The target is the bacterial alpha-D-glucose-1-phosphate phosphatase YihX.

Target sequence: MTKLFVFDLGNVILPFEHRQIGAKLYERSRDRKGLTPQRIFDILFDMEKGLINPYEEGLMSSSEFFGGLKSRFELDMDIEAFKDIWNPIFREDRDVNKAILYLKERDYPLFLLSNTNELHFSYIIEKYPIVHVFDEWILSFEVGAKKPEERIFRTIFEKMDIPAGEVFYIDDIARYVEAAKGLGIDGMVFRDGKQLWDVVNKKVDRQATRARTLRSS

Starting nanobody, numbered sequentially along the chain: QVQLQESGGGLVQAGGSLRLSCTTSGFNFSFYSPSWFRQAPGEEREFVGAISSGLNTTDYADSVKGRFTISRDNAKNTFYLQMNSLKTEDTAVYYCAAGRGNRLRTEESFAYWGQGTQVTVSS

Predicted starting complex, target first:
Amino acid sequence: MTKLFVFDLGNVILPFEHRQIGAKLYERSRDRKGLTPQRIFDILFDMEKGLINPYEEGLMSSSEFFGGLKSRFELDMDIEAFKDIWNPIFREDRDVNKAILYLKERDYPLFLLSNTNELHFSYIIEKYPIVHVFDEWILSFEVGAKKPEERIFRTIFEKMDIPAGEVFYIDDIARYVEAAKGLGIDGMVFRDGKQLWDVVNKKVDRQATRARTLRSS
Amino acid sequence: QVQLQESGGGLVQAGGSLRLSCTTSGFNFSFYSPSWFRQAPGEEREFVGAISSGLNTTDYADSVKGRFTISRDNAKNTFYLQMNSLKTEDTAVYYCAAGRGNRLRTEESFAYWGQGTQVTVSS
């Protein structure tokens, strides 16, 4: 019986488009001979070697991250101009918000578990009220570990004394859901808000039906 | 090492004013919602007020609404409780706390607590 829902942030709660960051930083670079928009994007966001990874792991401050990018890409900008490029990549999803609010109305505890960075999350908490519905924010840069590492998932149990089988994890990345399942945490690979609603509504309804059956015996 | 330290407590006459401060260190203050709680002798600790992280919305207990104001200074990692029109029933140990999530009236939502400062309101 699910007692806790844990949500990924990016491309679940807040869809994002970050592909234009490379082009926008390229327009602010003094070194046009050795760089392209695509090369800047790949250096930043490559899944294994991207500069984002140590930043998401909390290995550097926001000023260290920006300073490194400024030097590496020879950017002619200050951090405030960088934030104007870096931060506004998110949008809301009405169907996902509906499912979250439905669970909240029924008093389910809700955790957020995200591979993210300090600049993005500072922007998000000021811009998107939905994240304030959650009871906990588990953030990779604060934990010092990121998905799919076991350590970030184990933080759930540091925050709440709960059996793993009573936790349900929602993420758009299949190998992260598989990592959670390796710890006994049930989950789904998120595709869209309609799919999420169907899963959530069936879980809530099935649990309400089981509770009525036990009472009538 | 996370630390919260209250200051500014003391003795005050009914109808007077007092300002409490809470200085914080050891965590990213902007990601936490500061809160004040209080405990009178022989009573359970009760919620006084909070200011949410990011949104900066405030919430107050009915008993203090209109008389107390919570505020924060992120540059100094400090938050405040301005207490005006004090009454003898405001006498308590005042605790600052920092937490996150959406249940800011509930003690269980706060990971970090100060040691408390005494406020005594005489008639």

However plausible, the structures and binding effects described here are computed, not measured.

The first mutant carries G101Y in CDR3 and is expected to be a much weaker binder than the starting design, which remains the reference (the best design so far). G101 lies against target H132, F134 and D135 with little contact, and with tyrosine there the nanobody cannot be placed reliably. A bulky ring may be hard to fit so close to the target.

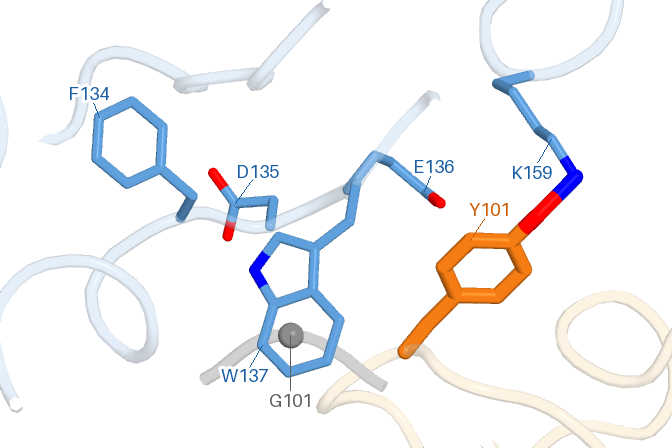
G101Y near target F134, D135, E136, W137 and K159, with the old side chain gray, the new one orange and target residues blue. These views use one predicted model apiece and draw its polar contacts as dashes; the discussion ignores those that don't recur across predictions.

Combining S30F in CDR1 with R100L in CDR3 gives a large predicted loss. S30 only grazes target I125, but R100 packs against target W137, hydrogen-bonds to its backbone and forms a salt bridge with target E142. Leucine can supply neither polar interaction, which may be why no dependable pose emerges, although S30F could also contribute.

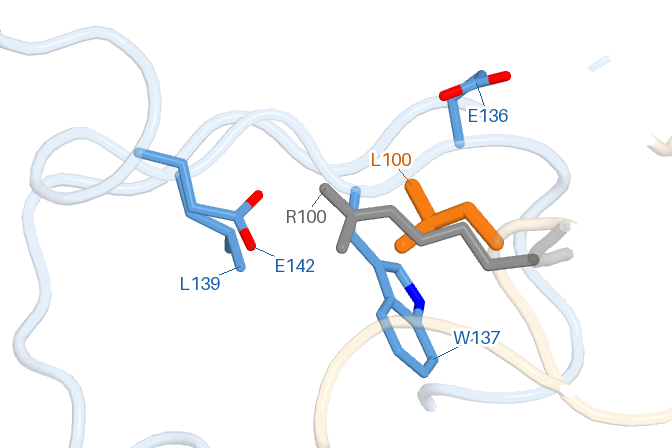
R100L overlaid on the reference pose, with target E136, W137, L139 and E142.

L55E in CDR2, together with R100L, is predicted to destabilize the complex severely. Besides removing the arginine, this puts a charge where leucine rests against target H132. The binding mode becomes uncertain, and the effects of the two replacements cannot be separated.

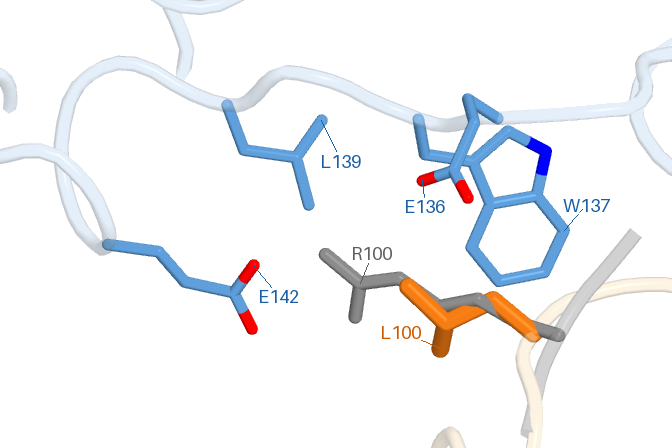
R100L beside target E136, W137, L139 and E142, with the mutant superimposed on the reference.

With N28I in CDR1 and N102P in CDR3, the nanobody is expected to be a stronger binder. Position 28 trades a hydrogen bond to target E118 for packing against the same helix residue. Position 102 gives up hydrogen bonds to target K104 and the backbone of V133 and F134, while the proline keeps the packing on V133 and adds D135. Elsewhere, binder F31 stops packing against target E118, and binder R103 no longer sits near the like charge of target K104. Nonpolar contact, a stiffer loop or less repulsion could each help, so neither replacement gets sole credit. Both enter the reference.

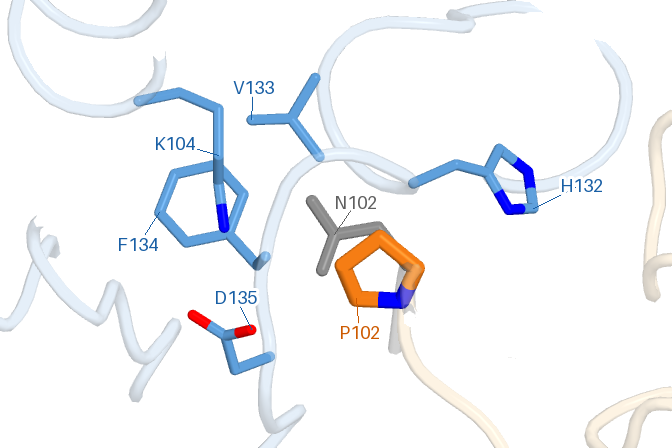
N102P with target K104, H132, V133, F134 and D135.

Y32F in CDR1 and G54N in CDR2 together bring a large predicted loss. In the reference, Y32 brushes target E142, and G54 skims target I125, E126 and H132. The mutant has no trustworthy pose, and such light contacts do not explain why. The tyrosine hydroxyl or the backbone freedom of glycine may matter for loop shape.

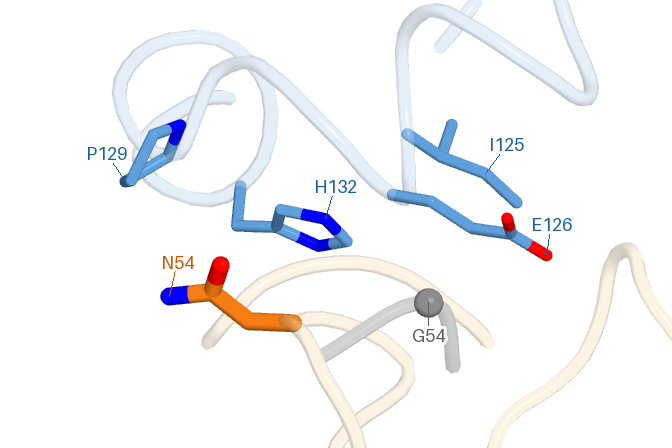
G54N laid onto the reference pose, near target I125, E126, P129 and H132.

The CDR1 replacement F31W is predicted to destabilize the complex greatly. F31 nestles against F121, S122, I125 and F141, a mostly hydrophobic patch on the target's helices, whereas the tryptophan mutant finds no convincing placement. Both side chains are aromatic, so the larger ring probably exceeds the space available.

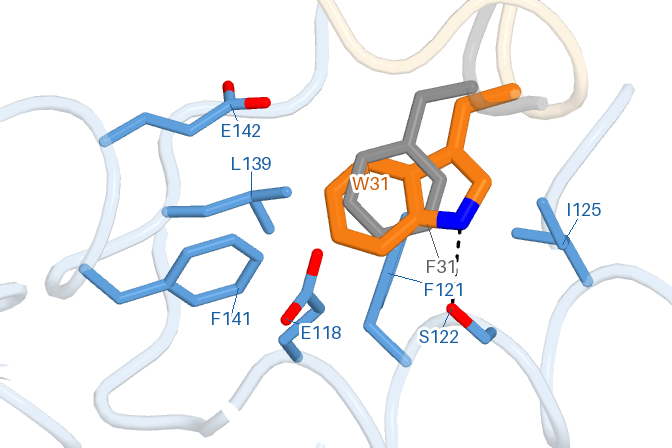
F31W among target E118, F121, S122, I125, L139, F141 and E142.

Pairing G101Y with R103K in CDR3 is expected to make a weaker binder. Where glycine hardly meets target F134 and D135, tyrosine packs against D135 and E136 and hydrogen-bonds to E136. However, the neighboring binder P102 loses its packing on target V133 and D135, and K103 lacks even the faint contact that arginine has with D135. The tyrosine may gain its contacts at its neighbor's expense, though the lysine's share is unknown.

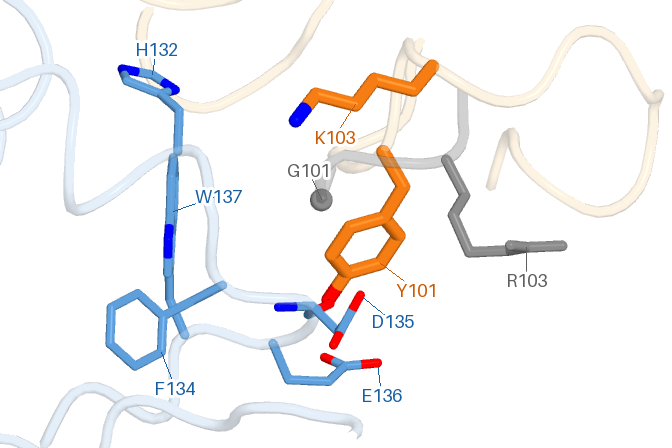
G101Y and R103K with target H132, F134, D135, E136 and W137.

L55G on its own gives a predicted loss. In the current reference this CDR2 leucine lies against target P129 and H132, while glycine makes no lasting contact. The leucine's packing therefore seems useful, and glycine may also loosen the loop.

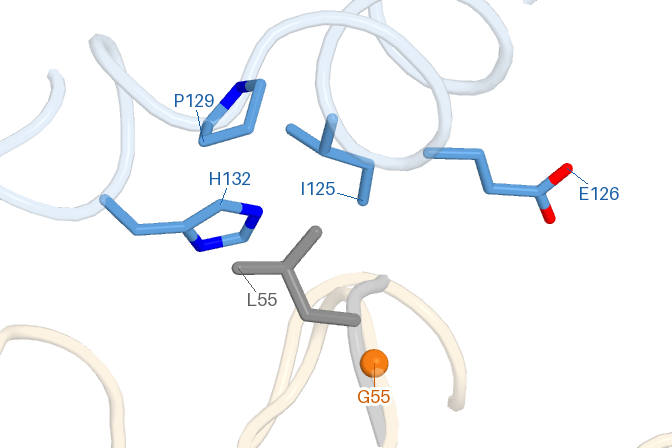
L55G near target I125, E126, P129 and H132.

The mutant with both I28R and L55G is expected to be a far weaker binder. I28's packing on target E118 and L55's on target P129 and H132 disappear, neither new residue holds a contact, and the nanobody adopts a different pose. The loss exceeds that of L55G alone, suggesting that arginine does further harm despite the chance to pair with E118.

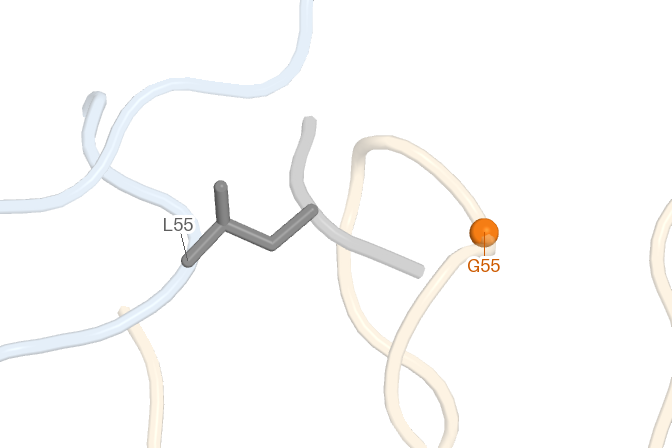
L55G with the reference binder laid onto the mutant's pose, where no target residue is close enough to be drawn.

S53A in CDR2 is predicted to stabilize the complex. Serine lightly touches target H132 and W137, and alanine just as lightly touches I125 and H132, while binder F31 regains its packing against target E118. A small nonpolar group may suit the edge of this hydrophobic patch better than a hydroxyl does. S53A joins N28I and N102P in the reference.

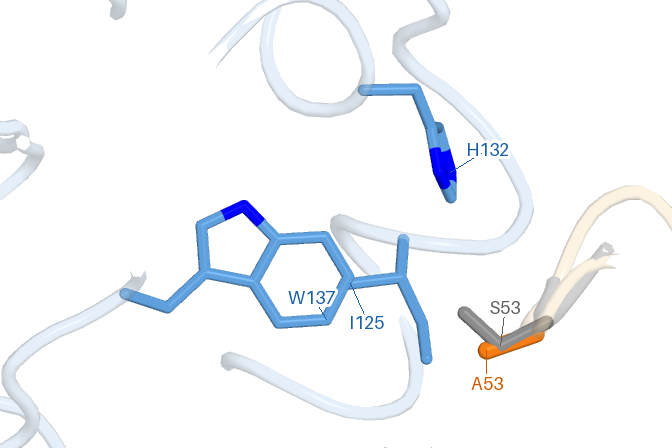
S53A with target I125, H132 and W137.

Adding S30L in CDR1 and T106R in CDR3 yields a predicted gain. Serine 30 grazes target I125, and leucine also reaches S122, though both contacts are slight. Position 106 has no persistent contact before or after. The contacts thus say little about the cause or about which replacement is responsible. Both are carried into the new reference.

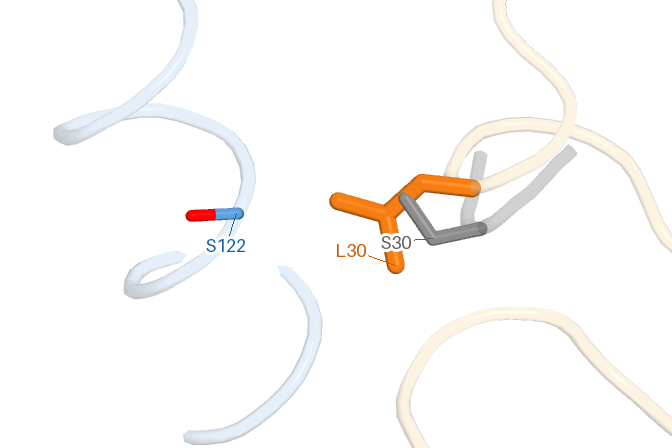
S30L beside target S122.

Y32N with P102Q is predicted to destabilize the complex strongly. N32 loses the tyrosine's marginal contact with target E142. Q102 still packs against target V133, but exchanges D135 for H132, where it also hydrogen-bonds to the backbone. Binder I28, which in this reference packs against target F141, loses that contact. The new hydrogen bond apparently cannot make up for removing the tyrosine, the rigid proline or both.

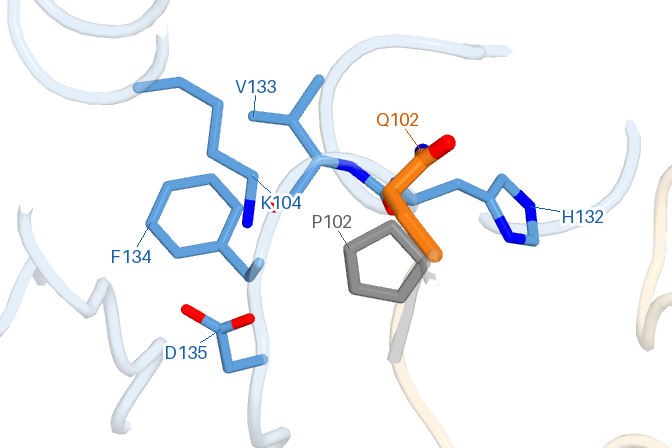
P102Q with target K104, H132, V133, F134 and D135.

For Y32R alone, the result is a large predicted loss. Arginine turns the glancing contact with target E142 into a salt bridge, and binder F27 gains packing on target E118. Yet I28 parts from target F141, and P102 no longer packs against target D135. Y32 may help position CDR1 and CDR3 in a way that outweighs an added charge pair.

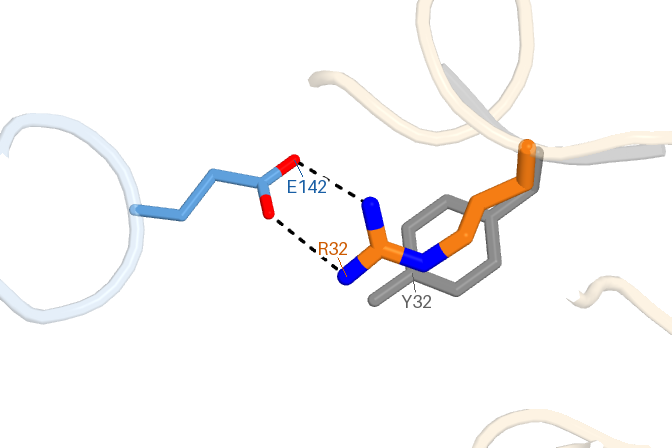
Y32R beside target E142.

Making L55G and N56D together in CDR2 is expected to produce a much weaker binder. In the reference, L55 packs against target H132 and N56 has no stable contact, and the mutant cannot be placed with confidence. Losing the leucine probably contributes, as it does alone, but the role of the aspartate is unresolved.

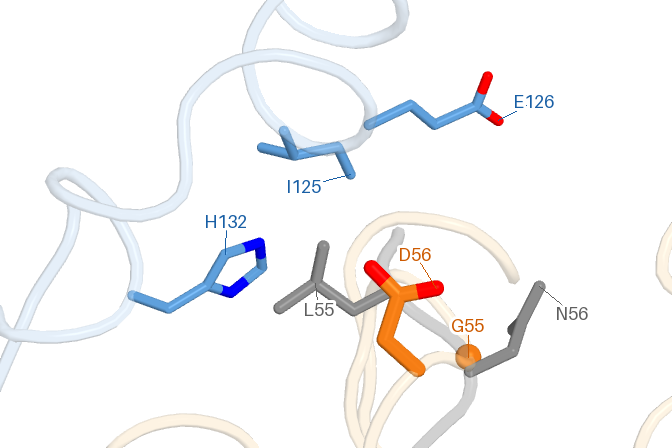
L55G and N56D near target I125, E126 and H132.

L55A combined with G101L is predicted to destabilize the complex sharply. Alanine shortens the side chain that meets target H132, and leucine adds bulk where glycine skims target H132, F134 and D135. No reliable pose results. Either replacement could be responsible, given the earlier mutants at both positions.

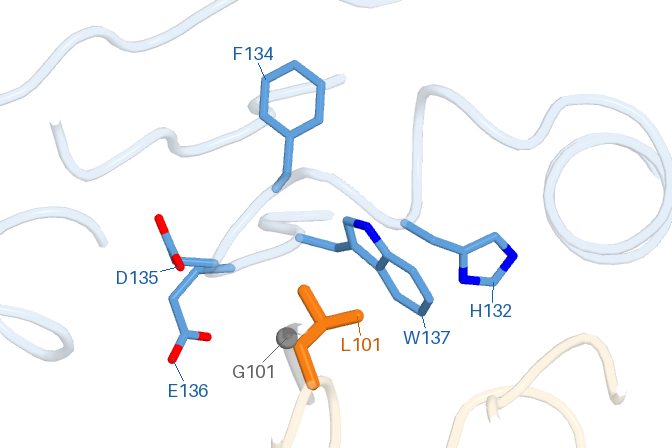
G101L with target H132, F134, D135, E136 and W137.

The best design overall carries N28I, S30L, S53A, N102P and T106R. Its interface is modelled with confidence, and it is expected to be a much stronger binder than the starting nanobody.

Final sequence: QVQLQESGGGLVQAGGSLRLSCTTSGFIFLFYSPSWFRQAPGEEREFVGAISAGLNTTDYADSVKGRFTISRDNAKNTFYLQMNSLKTEDTAVYYCAAGRGPRLRREESFAYWGQGTQVTVSS

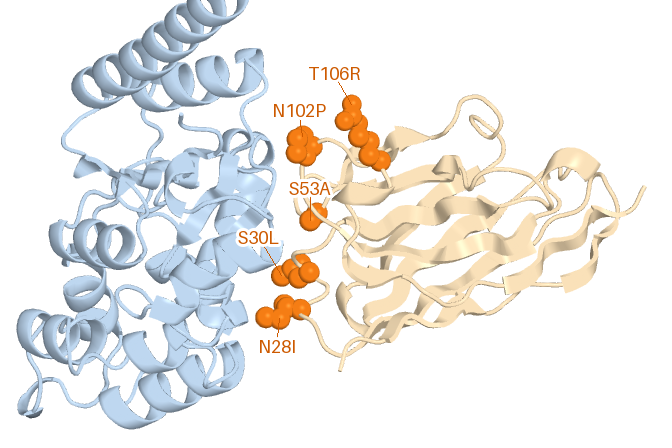
The whole final complex, with the target pale blue, the binder pale orange and side chains that differ from the start as orange spheres.

On this face of YihX, the predictions favor closely fitted nonpolar side chains supported by two arginines. Binder F31 covers target E118, F121, S122, I125 and F141, with binder I28 also against F141 and binder L55 against H132. In CDR3, P102 packs against target V133 and D135, R100 engages target W137 and E142, and R103 forms a salt bridge with target D107. The preferred pattern is thus a phenyl ring at 31, aliphatic side chains at 28 and 55, proline at 102 and arginine at 100 and 103, although 28, 100, 102 and 103 are tested only in double mutants. Around these, the predictions favor alanine at 53, tyrosine at 32, glycine at 101, and L30 and R106 as a pair.

They argue against enlarging binder positions 31 or 101, trimming L55 or replacing Y32, and less certainly against changing R100 or G54. New polar contacts are best avoided when they cost existing packing, since the mutants that gain a hydrogen bond or salt bridge at 32, 101 or 102 all lose packing elsewhere and are expected to be weaker binders.